# Interface swaps in an antibody Fv modelled against a cobaltochelatase subunit

The target was a cobaltochelatase subunit, or possibly one domain of it, from an unclassified Candidatus Accumulibacter.

Target sequence: MQPATVVGLQQWAAHVTLDERVLAYAVAIVRASRDTPGLASGAGPRGPIALVRAARARALIGGRGFATPDDVKAVALPALRHRVTPTAEAEIEGLTADELLHSLLERVPAPRL

Starting Fv, with heavy (H:) and light (L:) chains each numbered sequentially: VH: QVQLTESGPGLVAPSQSLSITCTVSGFSLTSYSVHWVRQPPGKGLEWLVVIWSDGTTNYNSALKSRLSISKDNSKSQVFLKMNSLQTDDTAMYYCARQSAMEYWGQGTTLTVSS VL: DIELTQSPATLSVTPGDSVSLSCRASQSVYDKLHWYQQKSHESPRLLIKYADELESGIPSRFSGSGSGTDFTLSINSVETEDFGMYFCQQSIRLPVTFGGGTKLEIK

Every structure and every effect on binding reported here was computed, and none was measured in an experiment.

## Step 1: H:S53Y/L:Y50T

The starting Fv served as the first template, the running best against which each variant was compared. In it, H:S53 in CDR-H2 grazed the target's K73, and L:Y50 in CDR-L2 lay against the target's R107.

The variant underperformed badly in silico and was discarded. It could not be placed reliably on the target. Tyrosine may have been too bulky for the serine's site, or threonine too short to cover the arginine as a ring could, but the two effects could not be separated.

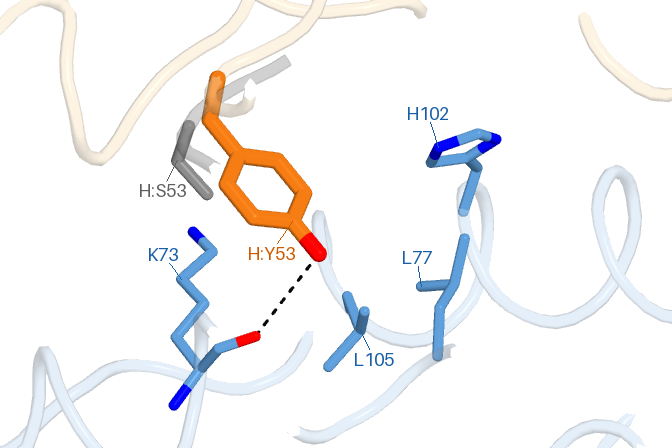
H:S53Y near K73, L77, H102 and L105, with the old side chain in gray, the new one in orange and target residues in blue. The close-ups each come from a single predicted structure, whose polar contacts are dashed; a bond that most other predictions lack is treated as absent in the text.

## Step 2: L:K32V/L:L94R

L:K32 in CDR-L1 held its positive charge close to that of R107. L:L94 in CDR-L3 hydrogen-bonded to E99 through its backbone.

This pair was expected to help binding and became the template. L:V32 made only light contact with S103, and L:R94 brushed E99 and H102. With such faint contacts, electrostatics offered the likelier explanation: valine removed a repulsion, while arginine brought a positive charge toward an acidic residue. Either or both could have produced the gain.

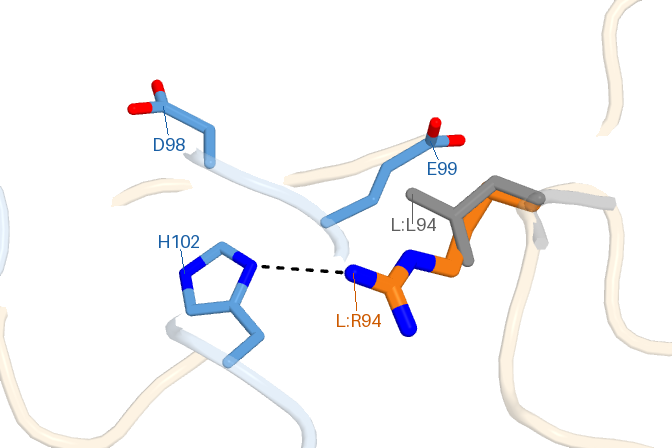
L:L94R with target residues D98, E99 and H102.

## Step 3: H:S31H

H:S31 in CDR-H1 formed a hydrogen bond to D70 and a backbone hydrogen bond to K73.

Histidine performed about as well as serine in silico, so the template stood. It preserved those bonds and also rested against Y25, P69, D70, K73 and A110. The site evidently had room for a ring, although the wider contact brought no predicted gain, perhaps because burying a polar ring carried its own cost.

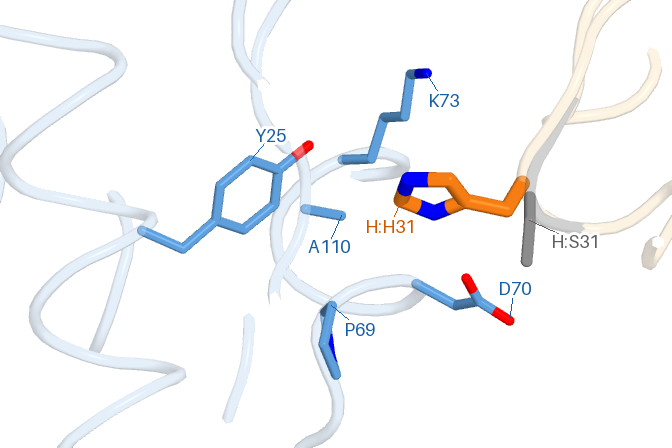
H:S31H among Y25, P69, D70, K73 and A110.

## Step 4: H:N58D/L:R94D

H:N58 in CDR-H2 was in marginal contact with H102, as L:R94 was with E99 and H102.

Together the aspartates were expected to hurt binding severely, and they were dropped. No dependable model of the complex emerged. Both added negative charge near a stretch of target containing D98 and E99, making repulsion a plausible cause, particularly where the charge was reversed at L:94.

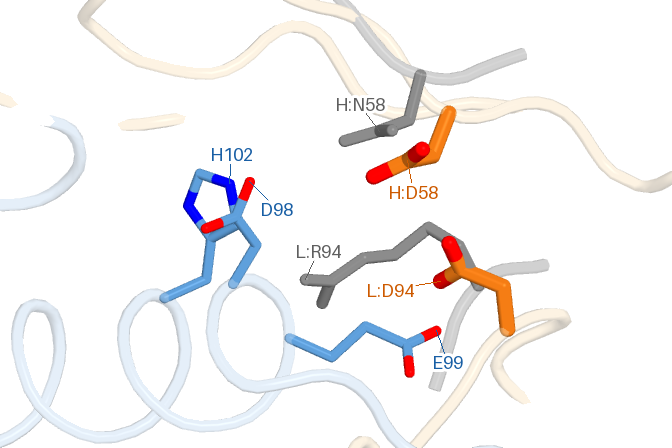
L:R94D/H:N58D with D98, E99 and H102.

## Step 5: L:Y50F/L:R94G

Before these swaps, the ring of L:Y50 covered R107, and L:R94 sat at the edge of E99 and H102.

The variant underperformed the template by a wide margin in silico. L:F50 still lay against R107, whereas L:G94 had no persistent target contact. Elsewhere, L:Y30 gained a hydrogen bond to E93 and L:R93 lost its packing against G94. Since the ring contact survived, suspicion fell on the glycine, which removed a charge and may have loosened CDR-L3. A role for the missing tyrosine hydroxyl could not be excluded.

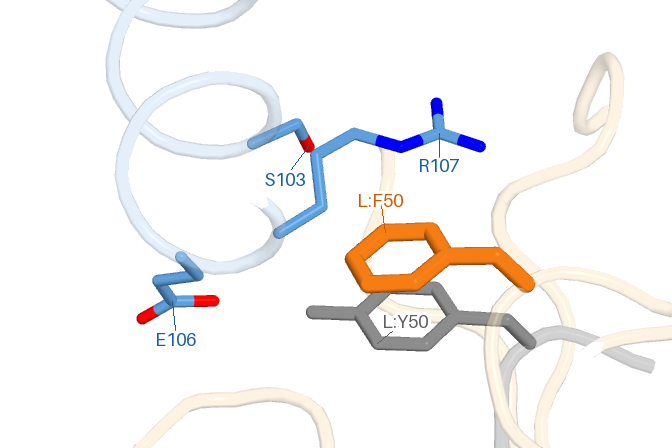
L:Y50F beside S103, E106 and R107.

## Step 6: H:S31G/L:R94G

Glycine replaced both H:S31, the hydrogen-bonding partner of D70 and K73, and L:R94, the neighbor of E99 and H102.

A large loss of predicted binding followed, and the template was retained. The binding orientation became uncertain. The serine hydroxyl was gone and both loops may have become more flexible, but the recurrence of L:R94G in a second poor variant suggested that it bore some of the responsibility.

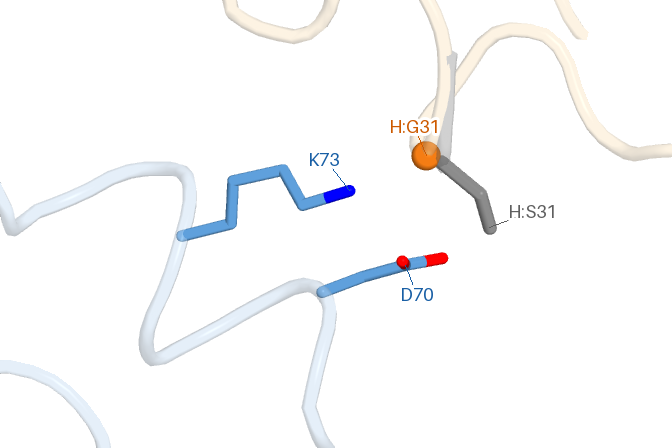
H:S31G near D70 and K73, with the variant superimposed on the template's pose.

## Step 7: H:S99T

H:S99 in CDR-H3 hydrogen-bonded to E106 through both its backbone and its side chain.

Threonine underperformed in silico and was not kept. It made the same bonds to E106, while L:R93 traded packing against G94 for packing against E93. These contacts did not clearly explain the loss, although the added methyl group may have disturbed a close fit around the glutamate.

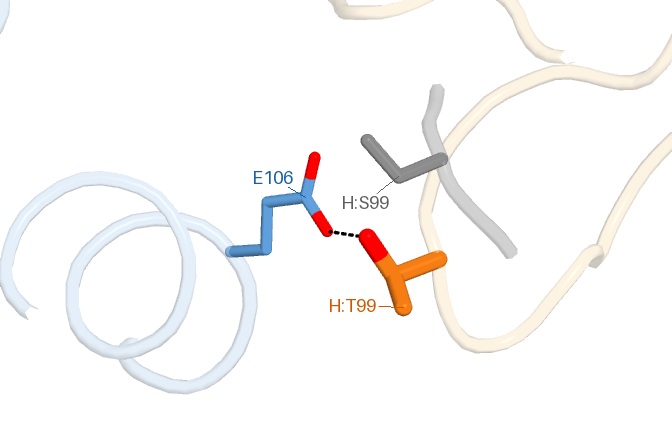
H:S99T with the target's E106.

## Step 8: H:S31Q/L:D31N

H:S31 bonded to D70 and K73, while L:D31 in CDR-L1 formed a salt bridge with R107.

The pair was expected neither to help nor to hurt appreciably, leaving the template in place. H:Q31 kept the serine's hydrogen bonds and added packing against D70. L:N31 gave up the salt bridge and only skimmed P37 and R107. That bridge may have been dispensable because L:E53 also paired with R107, or the glutamine may have offset its loss.

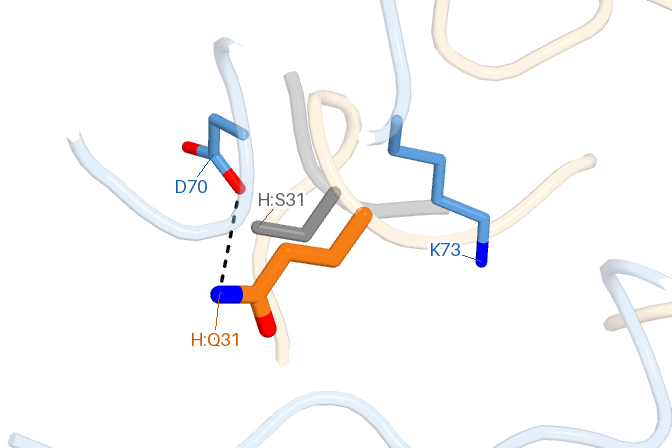
H:S31Q with D70 and K73.

## Step 9: H:D54L/H:A100V

H:D54 in CDR-H2 rested against A74, and H:A100 in CDR-H3 just reached E106.

These more hydrophobic side chains were expected to hurt binding and were set aside. Leucine still met A74, and valine remained at the margin of E106, so the contacts gave no clear reason. Possibly the added nonpolar surface found nothing further to bury, or the aspartate had benefited from the positive charge of nearby K73.

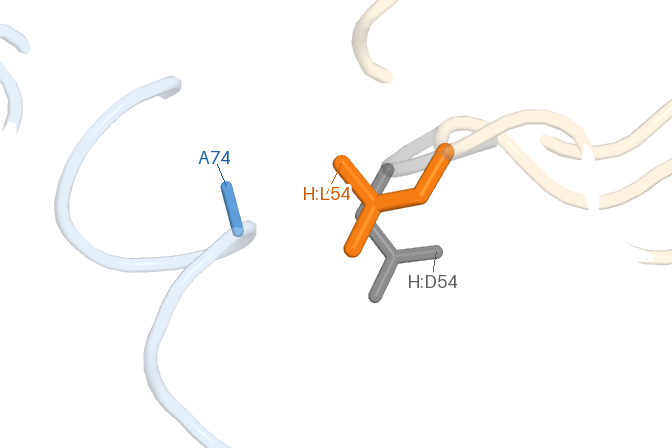
H:D54L against the target's A74.

## Step 10: H:N58L/L:Y30K

H:N58 made slight contact with H102, whereas L:Y30 in CDR-L1 lay across P37, G38 and L95.

In silico, the variant underperformed the template and did not replace it. The Fv shifted on the target, with H:L58 grazing E99 and L:K30 retaining only P37. H:T56 gained a hydrogen bond to H102, and L:R93 gained packing and a salt bridge with E93. However, L:R93 lost its bond to the E93 backbone and its contact with G94, and L:I92 left L95. A flexible, charged lysine was probably a poor substitute for a flat ring on this nonpolar patch, though the leucine may also have contributed.

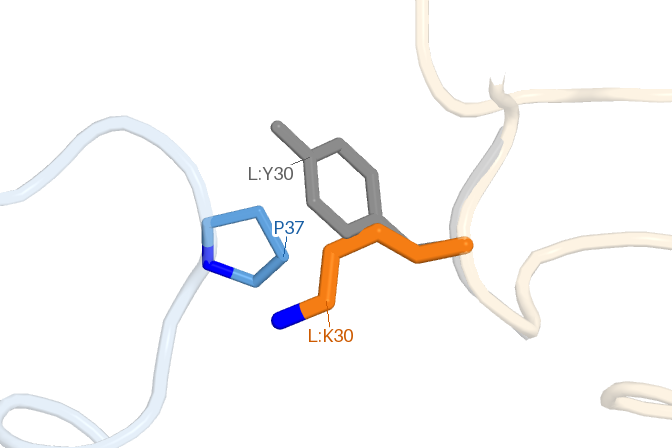
L:Y30K near P37, with the previous binder superimposed on the new pose.

## Step 11: H:Y32I/L:R94M

H:Y32 in CDR-H1 had no lasting contact with the target, and L:R94 bordered E99 and H102.

The combination was expected to hurt binding greatly and was abandoned. It yielded no trustworthy bound structure. Methionine offered length without charge, so the result was consistent with a preference for a cation at L:94. Yet the starting Fv had managed with leucine there, and removing H:Y32 may have unsettled its own loop.

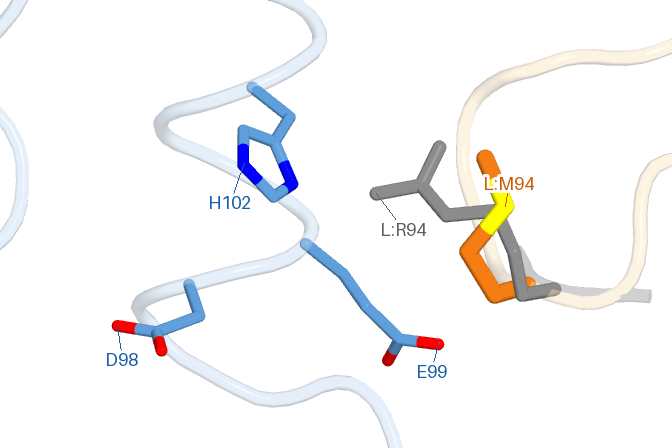
L:R94M near D98, E99 and H102, with the variant overlaid on the template's pose.

## Step 12: H:S28R/L:R93S

H:S28 in CDR-H1 lay at the fringe of D70. L:R93 in CDR-L3 hydrogen-bonded to the backbone of E93 and ran alongside G94 and L95.

This variant fell far short of the template in silico and was rejected. Its position on the target could not be established. Serine was probably too short to reproduce the arginine's hold on this loop, although the new bulk at H:28 remained a possible cause.

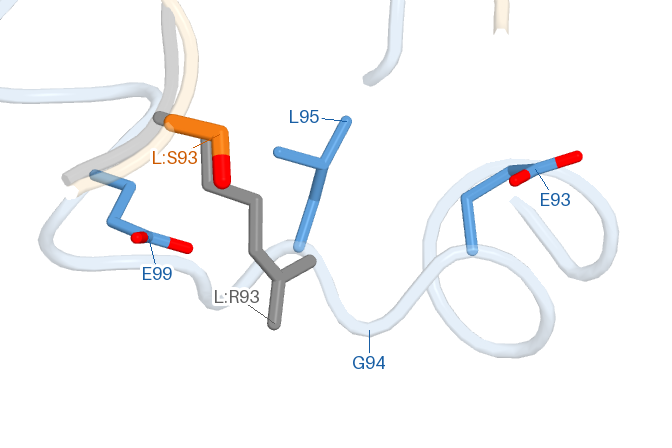
L:R93S near E93, G94, L95 and E99, with the variant overlaid on the template's pose.

## Step 13: L:R93G

Here L:R93, with its contacts to E93, G94 and L95, was swapped alone.

Glycine underperformed heavily in silico, so arginine stayed. Again no credible complex was obtained, and this time the loss could be assigned to L:93. Together with the serine result, this suggested that a long side chain was needed, its aliphatic stem lying along the target loop and its guanidinium donating a hydrogen bond to the backbone.

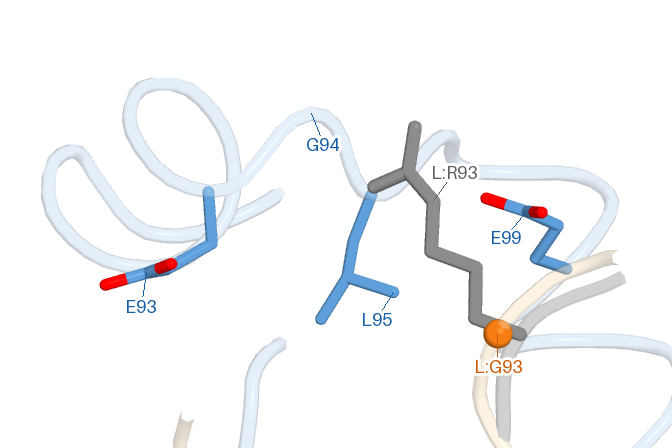
L:R93G near E93, G94, L95 and E99, shown in the template's pose.

## Step 14: H:S31Y/L:E53D

H:S31 was hydrogen-bonded to D70 and K73, and L:E53 in CDR-L2 was salt-bridged to R107.

The variant outperformed the template in silico and succeeded it. H:Y31 settled against Y25, P69, D70, K73 and A110, kept the backbone bond to K73, and hydrogen-bonded to Y25 in place of D70. Neighboring H:T30 regained packing against D70, while the shorter L:D53 made no stable target contact.

Tyrosine was the likelier source of the gain, though it was not tested alone. Histidine had touched the same residues without benefit, so the larger ring or the bond to Y25 may have made the difference.

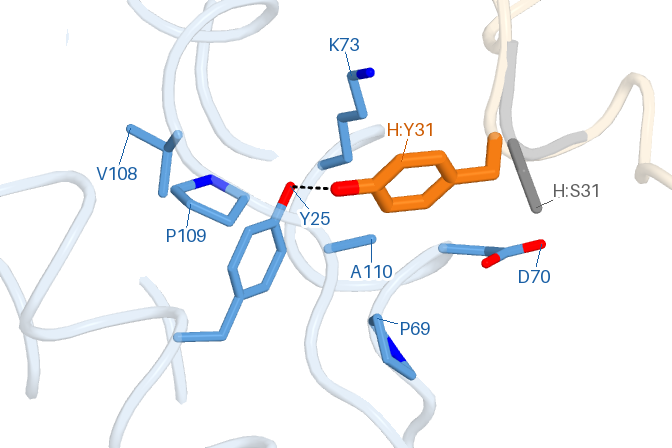
H:S31Y among Y25, P69, D70, K73, V108, P109 and A110.

## Step 15: L:S28D/L:Y30F

In CDR-L1, L:S28 brushed E93, and L:Y30 covered P37, G38 and L95.

These swaps were expected to hurt binding considerably and were not carried forward. The variant had no well-defined placement on the target. Aspartate may have been repelled by E93. Phenylalanine preserved the ring, but the tyrosine hydroxyl could have mattered too, and the pair did not distinguish these explanations.

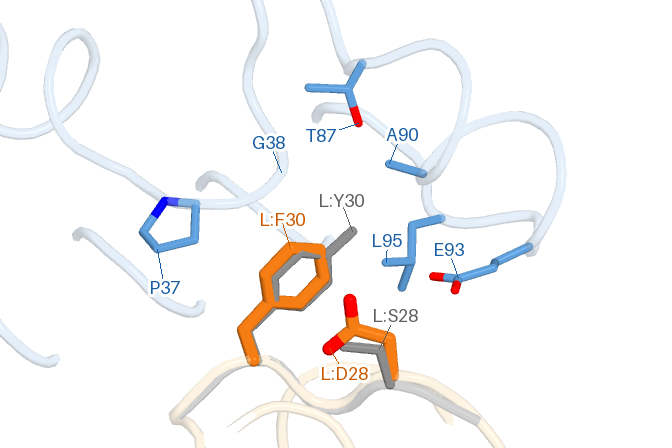
L:Y30F/L:S28D near P37, G38, T87, A90, E93 and L95, with the variant superimposed on the template's pose.

## Step 16: L:V96F

L:V96 in CDR-L3 made no sustained contact with the target.

Phenylalanine outperformed valine in silico, and this variant became the template. The new ring also stayed clear of the target, although L:Q27 picked up packing against E93. The effect was presumably indirect: L:96 typically lies where the two variable domains meet, and a larger side chain may have steadied the loops there.

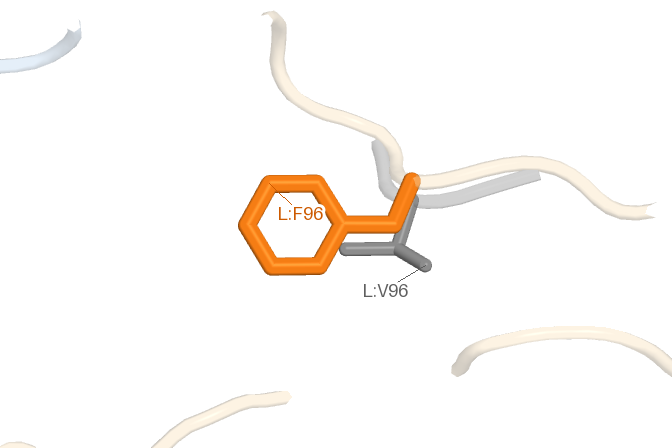
L:V96F, with no target residue close enough to be drawn.

## The resulting design

The best design overall carried H:S31Y/L:K32V/L:E53D/L:L94R/L:V96F and far outperformed the starting Fv in silico. In its confidently predicted interface, L:R94 lay against E99, bonded to it through the backbone, and also hydrogen-bonded to H102.

Final sequences: VH: QVQLTESGPGLVAPSQSLSITCTVSGFSLTYYSVHWVRQPPGKGLEWLVVIWSDGTTNYNSALKSRLSISKDNSKSQVFLKMNSLQTDDTAMYYCARQSAMEYWGQGTTLTVSS VL: DIELTQSPATLSVTPGDSVSLSCRASQSVYDVLHWYQQKSHESPRLLIKYADDLESGIPSRFSGSGSGTDFTLSINSVETEDFGMYFCQQSIRRPFTFGGGTKLEIK

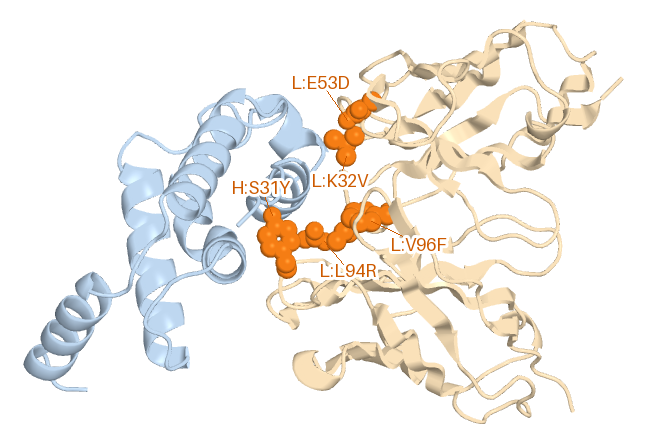
The whole final complex, with the target in pale blue, the binder in pale orange and side chains differing from the start as orange spheres.

## What the predictions favored against this target

The clearest predicted requirement was arginine at L:93, holding the target's E93, G94 and L95. Arginine was also favored at L:94, facing E99 and H102, since every variant that replaced it fared far worse, albeit always with a second swap. Tyrosines were preferred at H:31, beside Y25 and P69, at L:30, over P37, G38 and L95, and at L:50, against R107, though this evidence also came from paired swaps.

E106 was best met by a small serine at H:99, supported by H:S33 and H:Q98. H:T30 on D70, H:W52 on H102 and L:I92 on L95 were retained but never tested. Near R107, the predictions favored a neutral L:32 and tolerated losing either salt bridge in variants that kept the other acidic partner. Behind the interface, they favored phenylalanine at L:96.

The predictions argued against shortening L:93, adding a branch at H:99, or introducing hydrophobic bulk at H:54 and H:100 together. More tentatively, they disfavored acidic side chains near E93 or E99, a positive charge beside R107, and glycine in the contacting loops.